# Side-chain chemistry in a minibinder for PAF acetylhydrolase IB subunit alpha2

This site on platelet-activating factor acetylhydrolase IB subunit alpha2 posed a familiar chemical problem. Nonpolar side chains lay among charged residues and backbone polar groups, and a partner had to cover the greasy surface without paying too much to strip water from its surroundings. The binder was a 74-residue miniprotein.

Target sequence: MSQGDSNPAAIPHAAEDIQGDDRWMSQHNRFVLDCKDKEPDVLFVGDSMVQLMQQYEIWRELFSPLHALNFGIGGDTTRHVLWRLKNGELENIKPKVIVVWVGTNNHENTAEEVAGGIEAIVQLINTRQPQAKIIVLIYWQDEEDHDEGESKVQLQH

Starting binder: MDKRIRRYTVYLLDSKADLYEYTVEATAEGAIEFAKEQVKKKKLSKFLLMIQSPFGEIILVYAKGKWELLYLKQ

Backbone model:
Amino acid sequence: MSQGDSNPAAIPHAAEDIQGDDRWMSQHNRFVLDCKDKEPDVLFVGDSMVQLMQQYEIWRELFSPLHALNFGIGGDTTRHVLWRLKNGELENIKPKVIVVWVGTNNHENTAEEVAGGIEAIVQLINTRQPQAKIIVLIYWQDEEDHDEGESKVQLQH
Amino acid sequence: MDKRIRRYTVYLLDSKADLYEYTVEATAEGAIEFAKEQVKKKKLSKFLLMIQSPFGEIILVYAKGKWELLYLKQ
Repeated sequence: MSQGDSNPAAIPHAAEDIQGDDRWMSQHNRFVLDCKDKEPDVLFVGDSMVQLMQQYEIWRELFSPLHALNFGIGGDTTRHVLWRLKNGELENIKPKVIVVWVGTNNHENTAEEVAGGIEAIVQLINTRQPQAKIIVLIYWQDEEDHDEGESKVQLQH
Repeated sequence: MDKRIRRYTVYLLDSKADLYEYTVEATAEGAIEFAKEQVKKKKLSKFLLMIQSPFGEIILVYAKGKWELLYLKQ
């Protein structure tokens, strides 16, 4: 077995429907339909940070003209993203750029495990979308920067 | 903004989805200024800058007529 198979963060996993409303799978199924209906130049995939980008002006001004698809689902881990990409969210599209931003919700994983999960996502994209350039955005690794504190700034127009 | 010198990766994504990538050793402000110089050289009017440190600090800067700064940090 490869090293990726032993890493819990690199094992694909669909979300459990804890609330009984099928929300996670419905979002995924909508993204799969988008792949069939649209021709994006840019794809974003990840968790709530990705999902929320649609609320900013940059999405409307830059990414909408590029026909960008936003496959952010709040709360997703590397395992959820890996599962979704394996199960339809990379089909029928040929984006030039794919942006991956995930990992802050892997609360039960070490930083090394999260990096391995992201590496598995990158490998999957490289296999299925060899034409795409991949941007991997990582989350803040807190231990070296505690002394500076943390901040998150959203600029409004 | 972080005043330390770090190795930033600068991604410049233009309105045609062309991606340019640079590595810059600077302060965060220095990385932004470097990126602004590239935008000027390429004569871009609409674009996104994604600037990331090796420690996950992300600076998003975009332009539509003027510069807007987003600074994301956990």

The structures and all effects on binding were computed predictions, not measurements. Each mutant was made from, and compared with, the working design, meaning the best sequence up to that point.

## 1. F47V

F47V, in the binder's third strand, was predicted to boost binding greatly. The starting binder could not be placed reliably on the target, whereas the mutant had a defined pose in which V47 just grazed target L62. So slight a contact hardly explained the gain. Perhaps the β-branched valine suited the strand, or the phenyl ring had obstructed packing. The mutant became the working design.

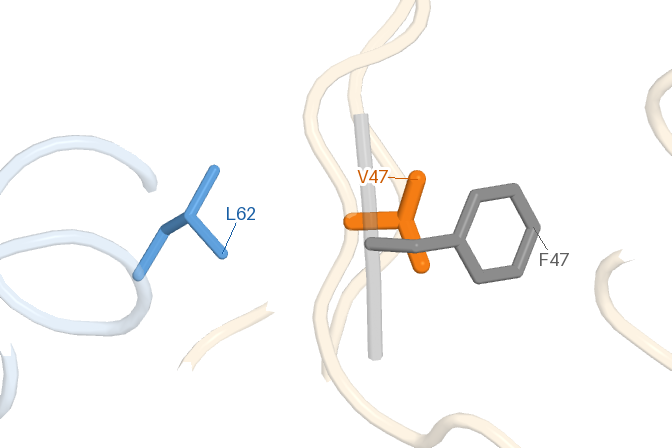
F47V beside target L62, with the old side chain in gray, the new one in orange and the target in blue. Only one of the repeated predictions is pictured each time, with dashes for its possible hydrogen bonds; the text counts only contacts that most of the models share.

## 2. L48R

Next door, L48R gave a far poorer predicted binder. Leucine had rested against target F44 and F63, and with arginine there was no longer a reliable binding mode. Burying a charge against that aromatic patch was probably too costly, and L48 stayed.

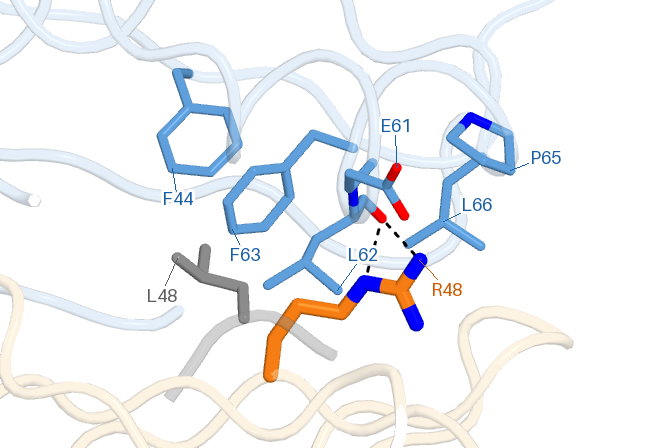
L48R with target residues including F44, L62, F63 and L66.

## 3. Y62R

Y62R, in the fourth strand, was predicted to be harmless, though of no benefit. Tyrosine had made no persistent contact with the target, and arginine only brushed target I58. The position seemed to contribute little to the interface, and the mutation was not kept.

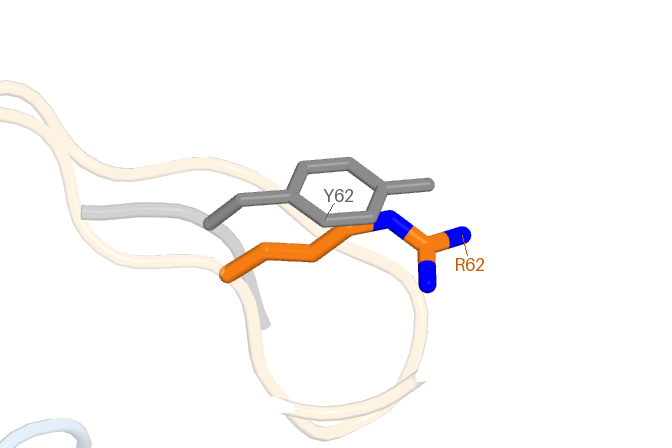
Y62R, with no target residue near enough to be drawn.

## 4. A63I

A63I, one residue along, was predicted to be helpful. Alanine had reached only target I58, while isoleucine also lay against target E57 and E61 on the same helix. The larger side chain plausibly covered the helix more fully, since even glutamates offer methylene groups for packing.

Other contacts rearranged too. Binder L13 traded target V42 for F63 and V97, binder A17 traded target D41 for L66, and binder E21 lost its salt bridge to target K133. The mutation was carried forward.

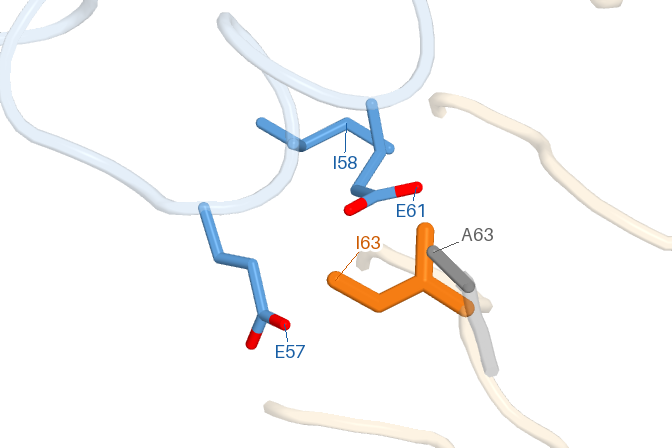
A63I with target E57, I58 and E61.

## 5. I63H

At the same position, I63H was predicted to diminish binding sharply. Histidine still met target I58 and E61, even hydrogen-bonding to the latter, but it lost target E57 and the binder shifted. Among other changes, binder K46 lost its packing and salt bridge with target E61, and binder L13 left target V97.

A flat, polar ring apparently fitted this helix less well than an aliphatic group, and the new hydrogen bond did not compensate. The working design retained I63.

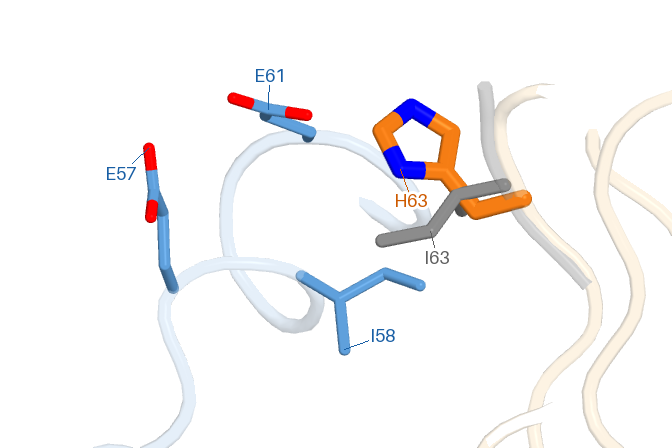
I63H with target E57, I58 and E61.

## 6. P54D

The loop mutation P54D left predicted binding about the same. Proline had skimmed target W140, and aspartate made an equally marginal approach to target K152. Despite the opposite charges, no salt bridge appeared, and P54 remained.

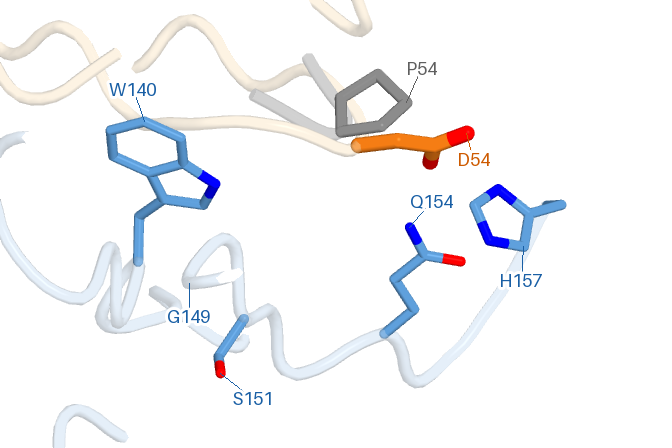
P54D with target residues including W140, G149 and S151.

## 7. Q52N

Shortening a third-strand side chain with Q52N was predicted to be neutral. Asparagine preserved the hydrogen bond that glutamine had made to the backbone of target V136, so either amide could evidently reach. The working design was unchanged.

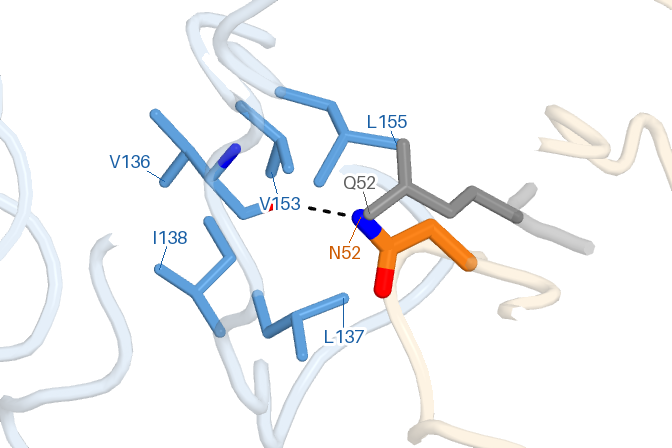
Q52N with target residues including V136, L137 and I138.

## 8. P54I

Back in the loop, P54I was neither a better nor a poorer predicted binder. Isoleucine, like proline, made only glancing contact with target W140. With an acid and a branched hydrocarbon both tolerated, the position looked peripheral, and proline was again retained.

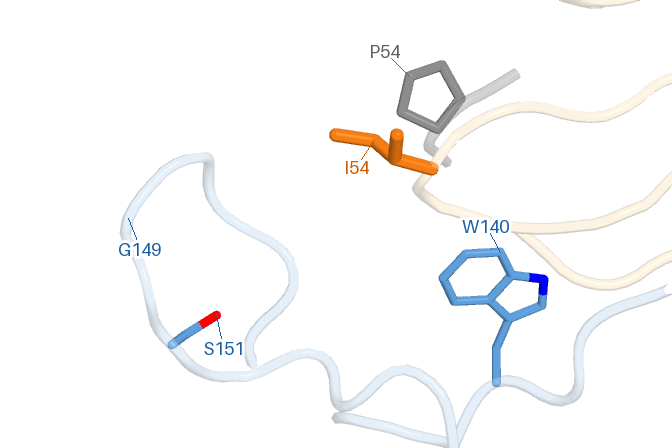
P54I with target W140, G149 and S151.

## 9. V61A

V61A, in the fourth strand, produced a better predicted binder. Both valine and alanine sat against target I58. Elsewhere, binder E57 stopped packing against target I138, and binder E68 came near the like-charged target E57.

Neither change was an obvious advantage, so the contacts left the gain unexplained. The smaller side chain may have let the strand settle more comfortably against the helix. A61 entered the working design.

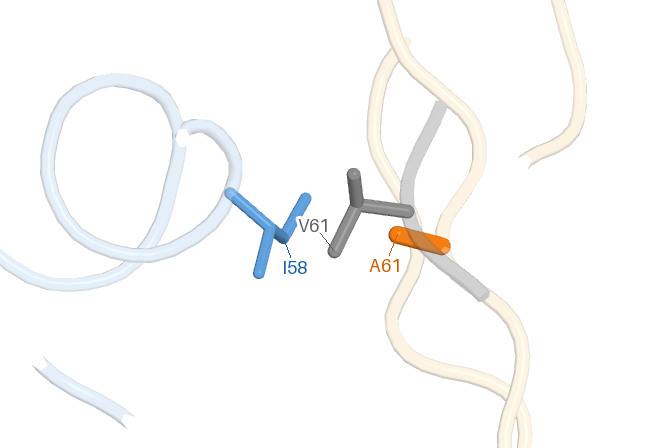
V61A beside target I58.

## 10. E68Y

E68Y, in the fifth strand, was predicted to be harmful. It removed the close approach of the binder's glutamate to target E57, which the tyrosine touched only lightly. Relieving a repulsion would ordinarily help, so the contacts did not account for the loss. The mutation was dropped.

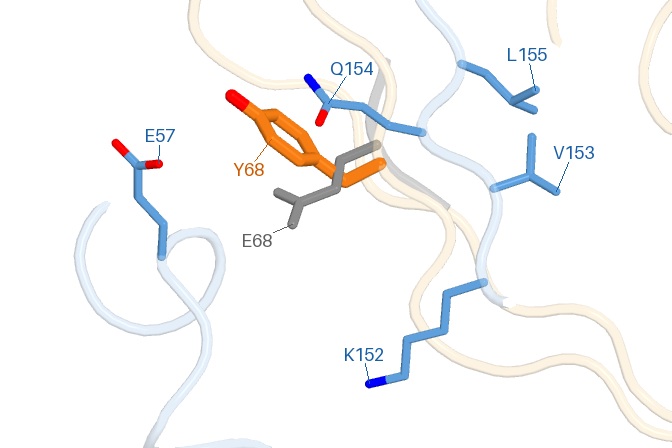
E68Y with target E57 and the stretch from K152 to L155.

## 11. E57L

Mutating the binder's own E57, in the fourth strand, with E57L was predicted to boost binding. The glutamate had leaned on target L137 and hydrogen-bonded to the backbone of target I138. Leucine gave up that bond but nestled among target W101, L137 and I138.

Meanwhile, binder Q52 picked up a hydrogen bond to the target I138 backbone and contact with target L137. The likely benefit was better coverage of a hydrophobic patch, with the backbone still finding a polar partner. This mutant became the working design.

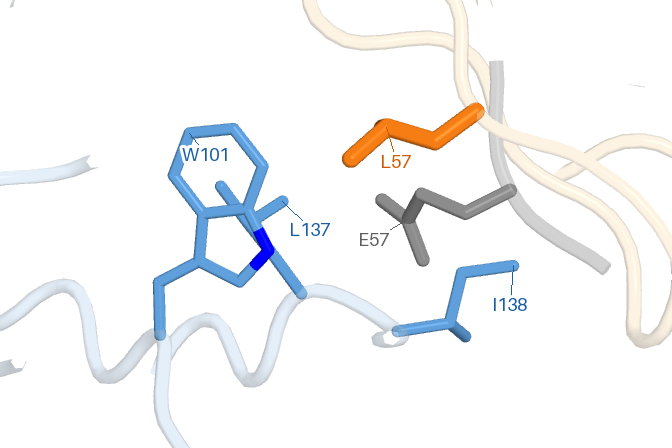
Binder mutation E57L with target W101, L137 and I138.

## 12. Q52L

Q52L made no appreciable difference to predicted binding. Leucine stayed against target L137 but could not reproduce the hydrogen bonds to the backbone of target V136 and I138.

Nearby, binder P54 gained a main-chain hydrogen bond with target W140, and binder F55 met target D142. Binder L57 exchanged target I138 for Y139, and binder K73 left target W140. The gains and losses may simply have cancelled, and Q52 was kept.

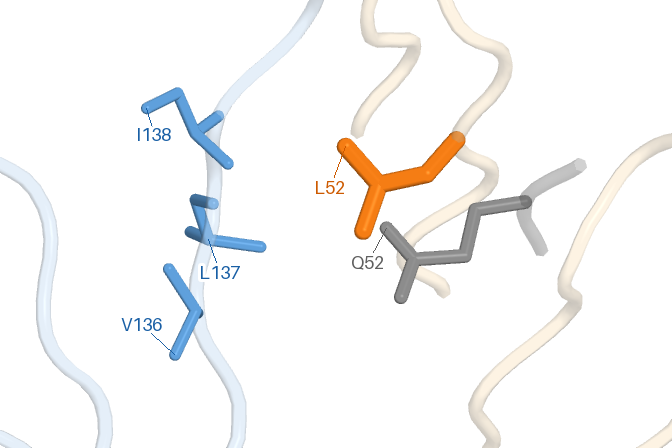
Q52L with target V136, L137 and I138.

## 13. Y11W

In the first strand, Y11W was predicted to be harmless but no improvement. Either aromatic ring lay against target I135, and the larger indole found no additional partner. Tyrosine stayed.

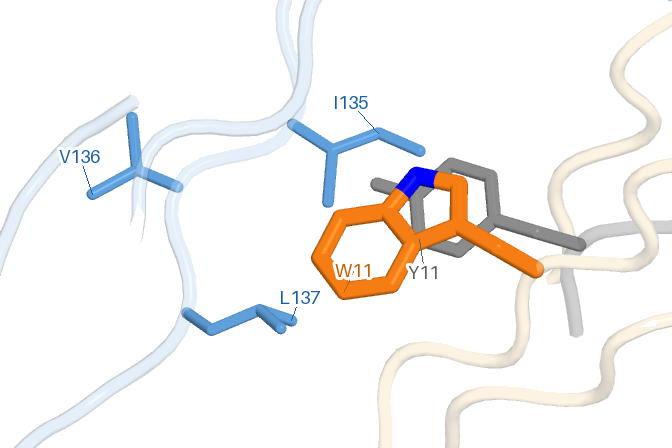
Y11W with target I135, V136 and L137.

## 14. L70P

The fifth-strand mutant L70P was a poorer predicted binder. Leucine had packed against target Y56, whereas proline only grazed target Y56 and I58, and the pose moved. Binder Y71 took up contact with target Y56, but binder Q52 lost its hydrogen bond to target V136 and its packing with L137, while binder L57 lost target I138.

Proline lacks an amide hydrogen and restricts the backbone, so a distorted strand could explain why the effects spread so far. L70 was retained.

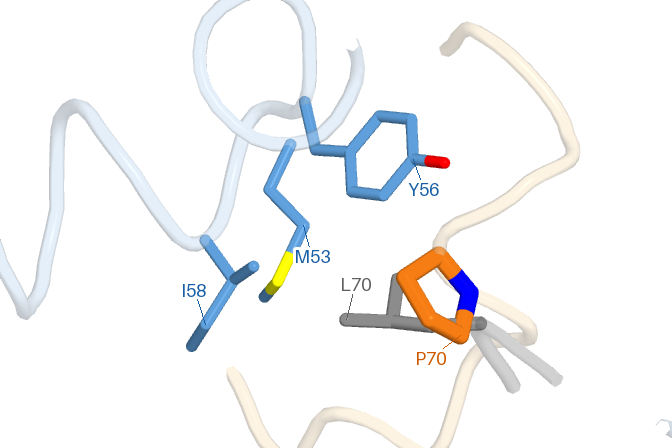
L70P with target M53, Y56 and I58.

## 15. E68R

The charge reversal E68R had essentially no predicted effect. In the working design, E68 now only brushed target Y56, and arginine found no lasting partner. A negative charge was therefore apparently unnecessary here, and the earlier penalty for tyrosine may have reflected its ring replacing a flexible, charged side chain. Glutamate remained.

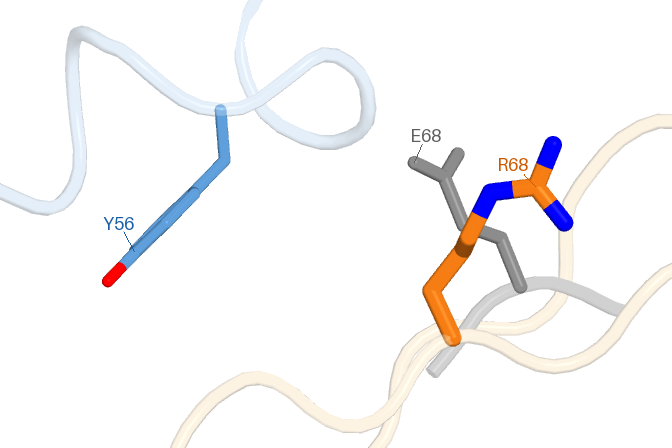
E68R near target Y56.

## 16. K64Y

K64Y, in a binder loop, was predicted to be neutral. Lysine had formed salt bridges with target E57 and E61, while tyrosine made no sustained contact. Elsewhere, binder L13 regained target V42. Surface salt bridges often yield little net energy because water solvates the separated charges well, which may be why these were dispensable. The mutation was not adopted.

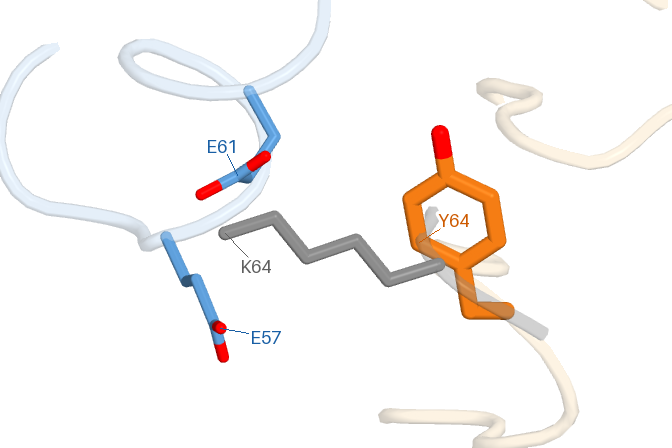
K64Y with target E57 and E61.

## 17. V47I

With V47I, predicted binding was about unchanged. Both side chains made only faint contact with target I58 and L62. Their equivalence fitted the idea that this strand position suited a β-branched aliphatic residue better than phenylalanine. Valine stayed.

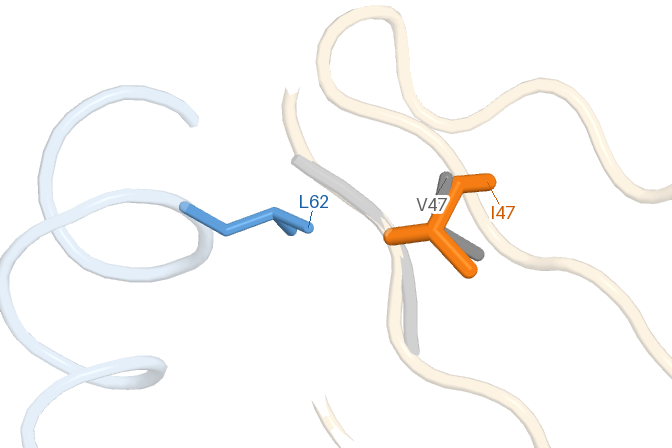
V47I beside target L62.

## What the predictions favored

The best design overall was mutant 11, which carried F47V, A63I, V61A and E57L. It was a far better predicted binder than the start, and its interface was modelled with confidence.

Final binder: MDKRIRRYTVYLLDSKADLYEYTVEATAEGAIEFAKEQVKKKKLSKVLLMIQSPFGLIILAYIKGKWELLYLKQ

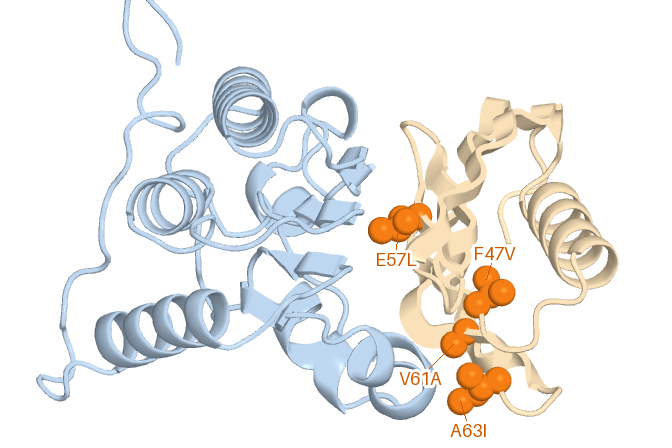
The final complex, with the target in pale blue, the binder in pale orange and the side chains that differ from the start as orange spheres.

The predictions favored a binder whose strands presented a largely hydrophobic face. Leucine at binder position 48 covered target F44, M53 and F63, and leucine at 57 covered target W101, L137 and I138. Against the helix bearing target I58, the preferred size depended on position, with isoleucine at binder 63 but alanine at 61. Binder position 47 favored valine or isoleucine despite scant contact, and binder L70 supplied packing against target Y56.

Either tyrosine or tryptophan served at binder position 11, over target I135. Binder L13, L19, M50, I59 and Y71 extended the nonpolar face, although their preferences went untested.

Polar contacts appeared more negotiable where they were probed. The hydrogen bonds of binder Q52 and the salt bridges of binder K64 could be given up at little predicted cost, and binder positions 54 and 62 were tolerant. Binder D18 and K46, which paired with target K96 and E61 respectively, were never mutated.

On the binder, the predictions argued against phenylalanine at 47, arginine at 48, histidine at 63, tyrosine at 68 and proline at 70. They favored well-fitted aliphatic side chains on regular strands, with charges kept clear of the target's hydrophobic patches.